The starting design was an antibody Fv set against an RNA-binding protein from the Terrabacteria group.

Target sequence: MKAKPTEPGRVVISTQGHDAGRWHVIVSVLDARYVLICDGEARRLAQPKKKQVKHLSALPLTIPVEGKGASGGPIADSDIRAALRAVRNAYETRTGSAPMRARPEKDKEEGALVQK

Starting design: VH: EVQLVESGGGLVQPGGSLRLSCAASGFTFDFDVSHWVRQAPGKGLEWVASIILIIGWTYYADSVKGRFTISADTSKNTAYLQMNSLRAEDTAVYYCARQDLLQLDGRLFEYWGQGTLVTVSS VL: DIQMTQSPSSLSASVGDRVTITCRASQSVYSSLAWYQQKPGKAPKLLIYSASSLQSGVPSRFSGSRSGTDFTLTISSLQPEDFATYYCQQVYYASGNLWTFGQGTKVEIK

Here is the predicted structure of the unmutated complex.
Amino acid sequence: MKAKPTEPGRVVISTQGHDAGRWHVIVSVLDARYVLICDGEARRLAQPKKKQVKHLSALPLTIPVEGKGASGGPIADSDIRAALRAVRNAYETRTGSAPMRARPEKDKEEGALVQK
Amino acid sequence: EVQLVESGGGLVQPGGSLRLSCAASGFTFDFDVSHWVRQAPGKGLEWVASIILIIGWTYYADSVKGRFTISADTSKNTAYLQMNSLRAEDTAVYYCARQDLLQLDGRLFEYWGQGTLVTVSS
Amino acid sequence: DIQMTQSPSSLSASVGDRVTITCRASQSVYSSLAWYQQKPGKAPKLLIYSASSLQSGVPSRFSGSRSGTDFTLTISSLQPEDFATYYCQQVYYASGNLWTFGQGTKVEIK
Repeated sequence: MKAKPTEPGRVVISTQGHDAGRWHVIVSVLDARYVLICDGEARRLAQPKKKQVKHLSALPLTIPVEGKGASGGPIADSDIRAALRAVRNAYETRTGSAPMRARPEKDKEEGALVQK
Repeated sequence: EVQLVESGGGLVQPGGSLRLSCAASGFTFDFDVSHWVRQAPGKGLEWVASIILIIGWTYYADSVKGRFTISADTSKNTAYLQMNSLRAEDTAVYYCARQDLLQLDGRLFEYWGQGTLVTVSS
Repeated sequence: DIQMTQSPSSLSASVGDRVTITCRASQSVYSSLAWYQQKPGKAPKLLIYSASSLQSGVPSRFSGSRSGTDFTLTISSLQPEDFATYYCQQVYYASGNLWTFGQGTKVEIK
């Protein structure tokens, strides 16, 4: 089995545990087996979740988690939430389906970011 | 097939303004990252600005921050670089480059336009 | 800021020679490193992505490798059409910006 890309900014879906089916982003790589993930909501930047790579499904999507957020300051939890919602919506629109969509009722804040 | 065509270059005086355009075809623009890269005569490549359309975030090199603005019009599948307060050191060929965000294998600058020359001179 | 130190700045070689160009990143960029070829008057062309993956349509004599923060582009048997300038670029996407290039290496065919 080919190793999934494990790098900061990688969008992932949890495949096990209480957060199964939820979209997260890798914010830190600890080693070959473990990463830290966030969603800016239940798993905030100040308290990321340690997760085994084998319990994650990596998507071909990334967010710039080490860059500046929408305000021009350091990336914040609100930036993570907005970016994950935008990436998920764009992915579903482009592909016509969610790859691991379990319960969409948690997506209350629709935030399609559009440049003029 | 994917094509990128830059336009809007020309001769301008210091302190002047220009708007560059990058028209793209063969992309779903809503999922793309667009970049501007410049090359001064006889010099190397310098990243200038990027826009990540699906999240709406913009990024700039320190040398252009506050003077240049990257934007896009998705209905025209076109990215723009508004260049204000131009200086002699901004003289360069400006390339647009694009990435399909769903190709997350490091091909950030897979597609390039042919470039448009900007000359800032008295 | 991630700086890319590319060497050499130029080299001359004969057809058939093995050519090696190196880039060093000032910090880890994982395998997020690309190599480009640029011929005079033309836009850059992607050769290698993800440090070692060959772009479609690029001859197999081109290869890339990584050792930590050191990256190498190799042309196994130089051909006359390989006269060009080569650039590395870190494309560490997580940073969201500052996708910096090496200074370039001009390859001249003797």

All structures and outcomes here were computed rather than measured, so every effect on binding is a prediction. H: and L: mark the heavy and light chains, each numbered sequentially; unprefixed residues are the target's.

The heavy chain lay along a helix, with H:Phe31 against Ala90 and Arg94, H:Leu102 against Leu61, Tyr91 and Arg94, and H:Asp100 salt-bridged to Arg94. H:Trp57 and H:Tyr59 covered Pro64 in a nearby loop, while the light chain met Pro8 and Glu66. Each variant was compared with the parent sequence, the best design up to that point.

## Variant 1

H:Gln103→Glu left the modelled interface essentially unchanged. This CDR-H3 glutamine had only grazed Pro60, and the glutamate found no lasting partner for its charge.

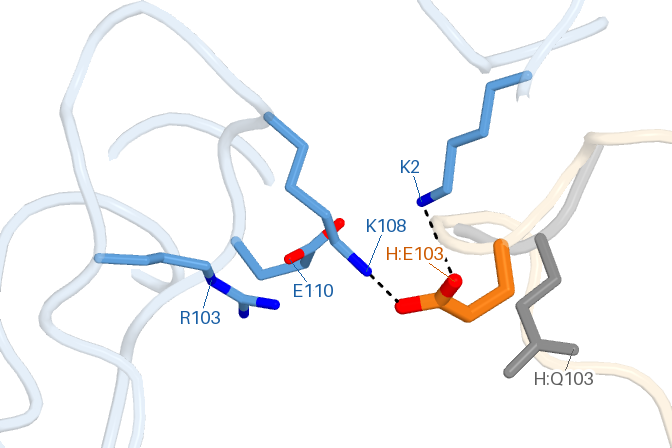
H:Gln103→Glu near Lys2, Arg103, Lys108 and Glu110, with the old side chain gray, the new one orange and target residues blue. Throughout, dashed lines are the polar contacts of just the one model drawn; a bond that most other predictions lack is treated as absent in the text.

## Variant 2

L:Val29→Ile made no appreciable difference. Neither side chain at this CDR-L1 position engaged the target, although H:Phe31 picked up Tyr91.

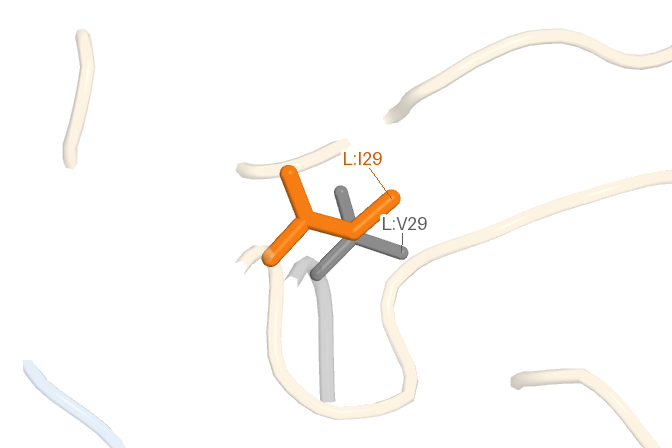
L:Val29→Ile, with no target residue close enough to draw.

## Variant 3

With H:Leu101→Ser/L:Tyr92→Val, the modelled interface deteriorated. The leucine had brushed Pro60 and Thr62, while the CDR-L3 tyrosine had rested on Pro8 and hydrogen-bonded to Glu66. Valine can supply neither that ring nor its hydroxyl, but the variant could not be placed reliably, and either change may have been responsible.

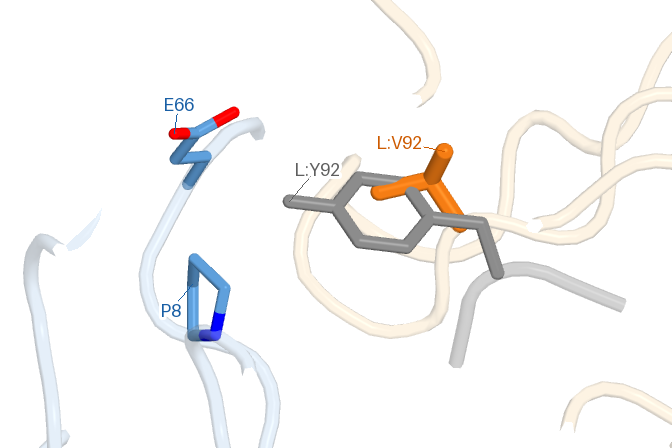
L:Tyr92→Val beside Pro8 and Glu66.

## Variant 4

The modelled interface held level after H:Leu53→Ile. Neither isomer kept contact with the target from this CDR-H2 position, and neighbouring H:Ile54 let go of Ala90 at no evident cost.

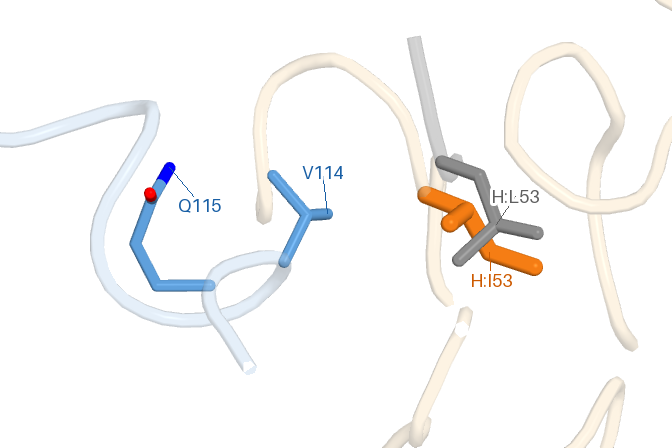
H:Leu53→Ile near Val114 and Gln115.

## Variant 5

H:Ile55→Leu improved the modelled interface and was carried into the parent sequence. Both side chains sat against Ala83 on the helix. Elsewhere, H:Phe31 gained Leu61 and Tyr91, H:Ile54 lost Ala90, H:Trp57 lost Ala83, and H:Lys65 came near the like-charged Lys68. Leucine branches farther from the backbone and may have let CDR-H2 settle more comfortably, though these mixed shifts offered no clear explanation.

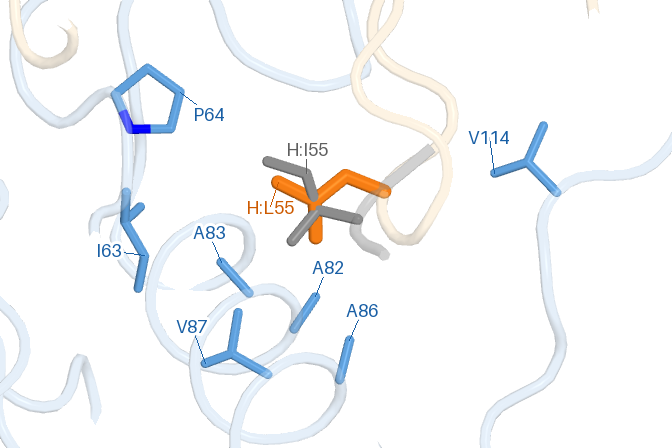
H:Ile55→Leu among Pro64, Ala82, Ala83, Ala86 and Val87.

## Variant 6

H:Phe31→Leu/L:Val29→Ile performed much like the parent sequence. In CDR-H1, the phenylalanine had spanned Leu61, Ala90, Tyr91 and Arg94; the smaller leucine settled on Val87 and Ala90, while H:Ile54 left Val87. L:Ile29 again stayed clear of the target.

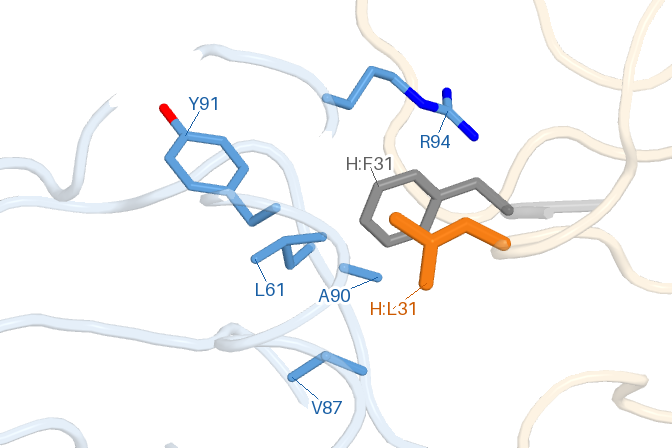
H:Phe31→Leu facing Leu61, Val87, Ala90, Tyr91 and Arg94.

## Variant 7

On its own, H:Phe31→Leu was neutral. Leucine retained Ala90 and Arg94 but not Leu61 or Tyr91, suggesting that this patch did not require an aromatic ring. Hydrogen bonds from L:Ser32 to Glu7 and L:Tyr92 to Glu66 also disappeared without an overall penalty.

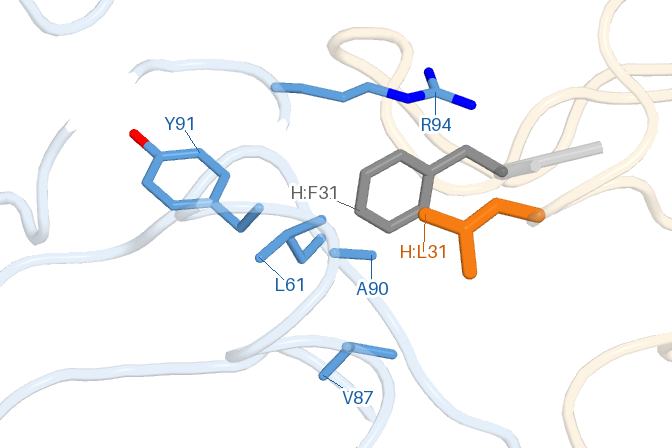
H:Phe31→Leu with Leu61, Ala90, Tyr91 and Arg94.

## Variant 8

Combining H:Phe31→Leu/H:Gln103→Glu neither helped nor harmed the modelled interface. Leucine kept only Ala90 of the ring's partners. The glutamate skimmed Arg10 and Pro60, where glutamine had made no stable contact, but formed no salt bridge.

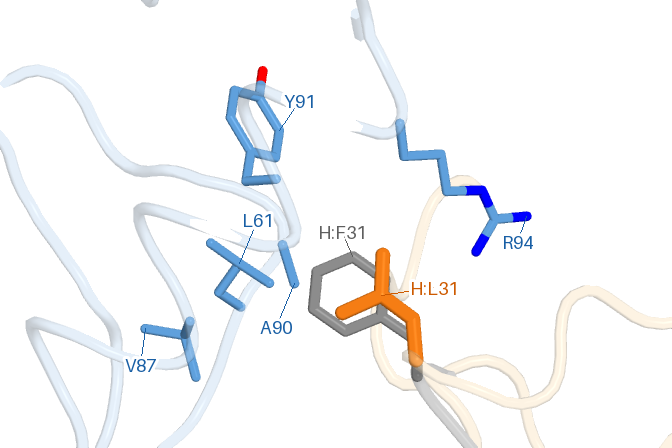
H:Phe31→Leu alongside Val87, Ala90, Tyr91 and Arg94.

## Variant 9

L:Ala94→Phe caused the modelled interface to deteriorate. In CDR-L3, alanine had nestled against Pro8 and Glu66, its backbone hydrogen-bonding to that of Val65, Glu66 and Gly67. Phenylalanine lay against Pro64 instead, those bonds vanished, and the binder shifted. The ring was probably too bulky for such a close backbone approach.

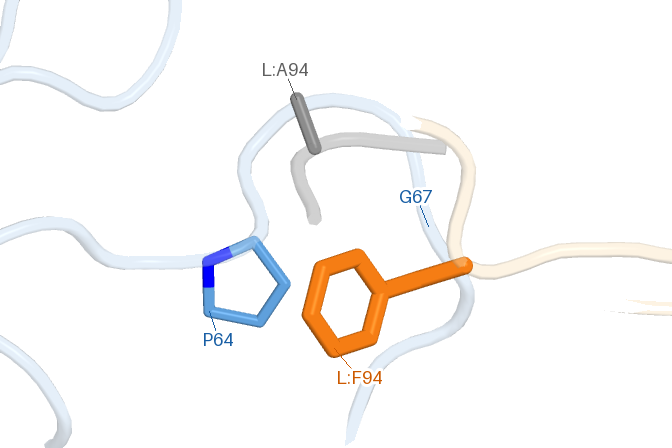
L:Ala94→Phe near Pro64 and Gly67, with the old binder laid onto the new pose.

## Variant 10

The modelled interface also deteriorated with H:Tyr59→Asp. The CDR-H2 tyrosine had hydrogen-bonded to the backbone of Lys68, whereas aspartate hardly reached that residue. H:Phe31 lost Leu61 and Tyr91 as well. Tyrosine's length apparently mattered more than an opposite charge near the lysine.

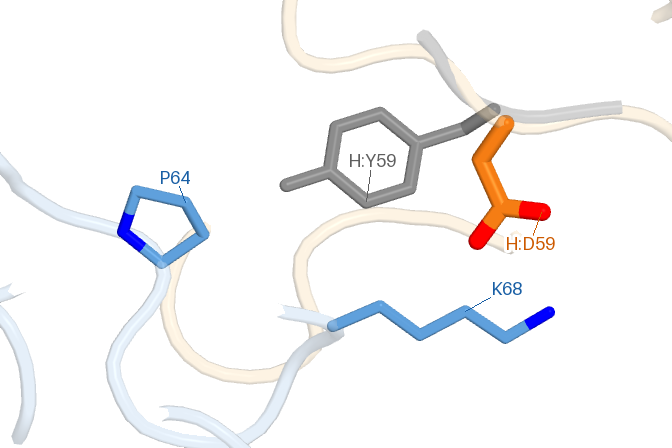
H:Tyr59→Asp beside Pro64 and Lys68.

## Variant 11

H:Ile54→Glu/H:Leu104→Ile brought no net change. Glutamate, poorly suited to a nonpolar surface, gave up isoleucine's contact with Val87. In CDR-H3, H:Ile104 leaned on Tyr91, where leucine had only skirted Pro60 and Thr62. H:Phe31 lost much of its packing, so gains and losses may have cancelled.

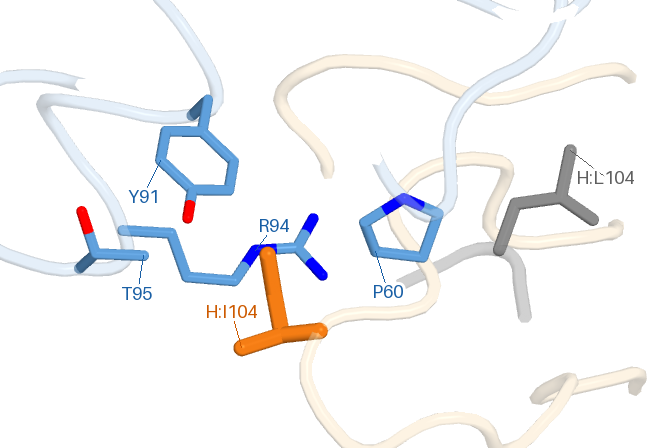
H:Leu104→Ile near Pro60, Tyr91, Arg94 and Thr95, with the old binder laid onto the new pose.

## Variant 12

After H:Thr28→His/H:Leu102→His, the modelled interface was about as good as before. H:His28 lost threonine's faint contact with Arg94, and H:His102 merely brushed Pro60 and Arg94, where leucine had pressed on Tyr91 and Arg94. The H:Asp100 salt bridge also broke. The contacts did not reveal why these losses were tolerated.

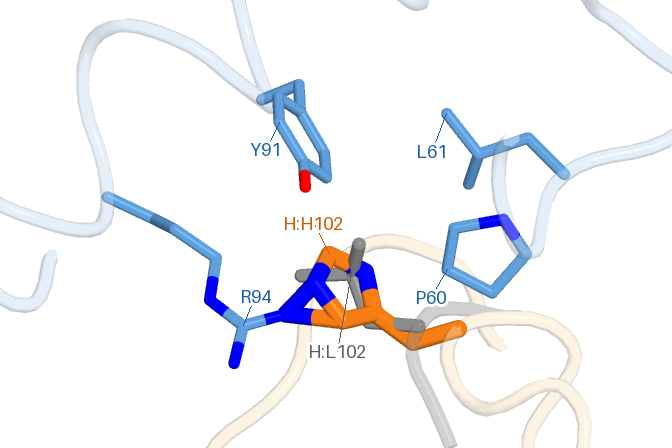
H:Leu102→His among Pro60, Leu61, Tyr91 and Arg94.

## Variant 13

H:Phe31→Leu/H:Phe109→Lys improved the modelled interface greatly, and both changes entered the parent sequence. H:Leu31 lay along Ala86, Val87 and Ala90, rather than reaching Leu61, Tyr91 and Arg94. H:Asp30 gained Ala90, H:Leu55 gained Ala82, H:Ile54 moved from Val87 to Ala86, and H:Lys65 drew away from Lys68.

Neither residue at H:109 had steady target contact. Since H:Phe31→Leu alone had been neutral, the lysine presumably contributed indirectly, perhaps by reshaping the base of CDR-H3. It was never tried alone, so the gain belonged to the pair.

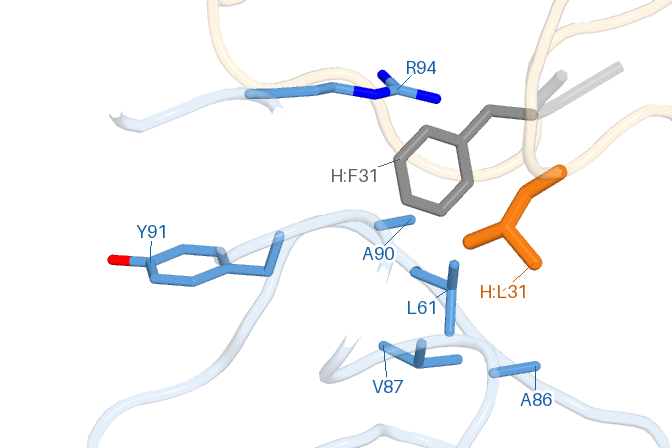
H:Phe31→Leu with Leu61, Ala86, Val87, Ala90, Tyr91 and Arg94.

## Variant 14

With H:Leu102→Asn, the modelled interface deteriorated. Leucine had by now filled the space among Pro60, Leu61, Ala90, Tyr91 and Arg94, its backbone hydrogen-bonding to Arg94. Asparagine kept only packing against Arg94, and the binder shifted. A small polar amide probably filled this largely hydrophobic site poorly; the larger histidine had been tolerated, though in an earlier parent sequence and with another change.

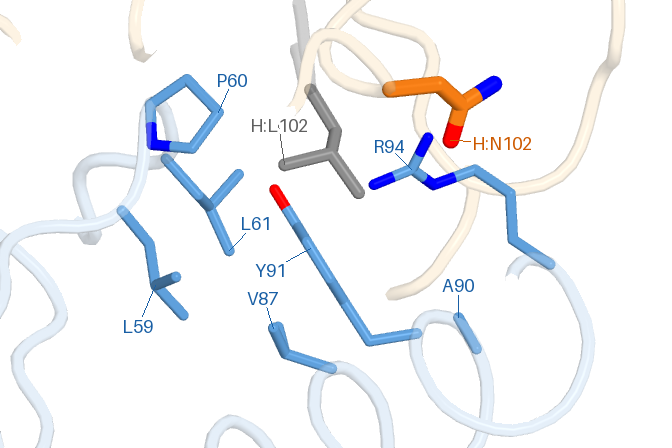
H:Leu102→Asn amid Pro60, Leu61, Ala90, Tyr91 and Arg94.

## Variant 15

H:Leu31→Trp/H:Tyr59→Val also made the modelled interface deteriorate. Tryptophan kept Ala86 and Val87 and reached Leu61 and Ile63, but left Ala90. Valine abandoned tyrosine's packing on Pro64 and Lys68, along with the hydrogen bond. That loss echoed variant 10, although the bulky tryptophan may have shared the blame.

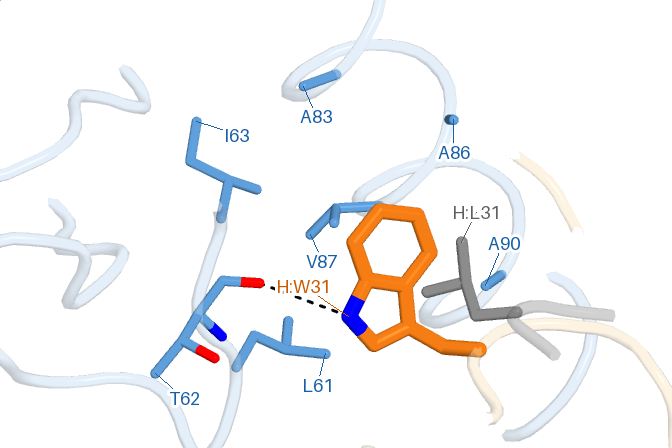
H:Leu31→Trp among Leu61, Ile63, Ala86, Val87 and Ala90.

## The resulting design

Variant 13 was the best overall, carrying H:Phe31→Leu/H:Ile55→Leu/H:Phe109→Lys. Its interface was modelled with confidence and was greatly improved over the start.

Final design: VH: EVQLVESGGGLVQPGGSLRLSCAASGFTFDLDVSHWVRQAPGKGLEWVASIILILGWTYYADSVKGRFTISADTSKNTAYLQMNSLRAEDTAVYYCARQDLLQLDGRLKEYWGQGTLVTVSS VL: DIQMTQSPSSLSASVGDRVTITCRASQSVYSSLAWYQQKPGKAPKLLIYSASSLQSGVPSRFSGSRSGTDFTLTISSLQPEDFATYYCQQVYYASGNLWTFGQGTKVEIK

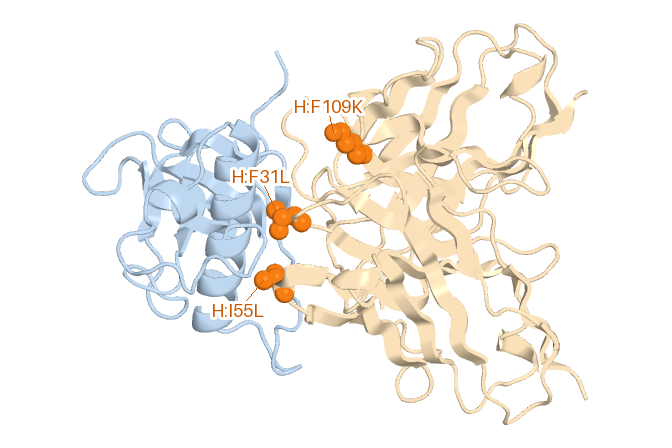
The whole final complex, with the target pale blue, the binder pale orange and side chains that differ from the start as orange spheres.

For this target, the predictions favored nonpolar side chains along the helix: leucine at H:55 against Ala82 and Ala83, leucine at H:31 when paired with lysine at H:109, and leucine at H:102 between Leu61 and Tyr91. H:Asp30 and H:Asp100 complemented Arg94, though the latter's salt bridge had been dispensable in one variant.

On the loops, they favored keeping H:Trp57 and H:Tyr59 over Pro64, with the tyrosine reaching the backbone of Lys68, a small residue at L:94, and, less certainly, L:Tyr92 on Pro8. They argued against bulk at L:94, short side chains at H:59 and asparagine at H:102, and offered no reward for conservative changes at the peripheral L:29, H:53 and H:103.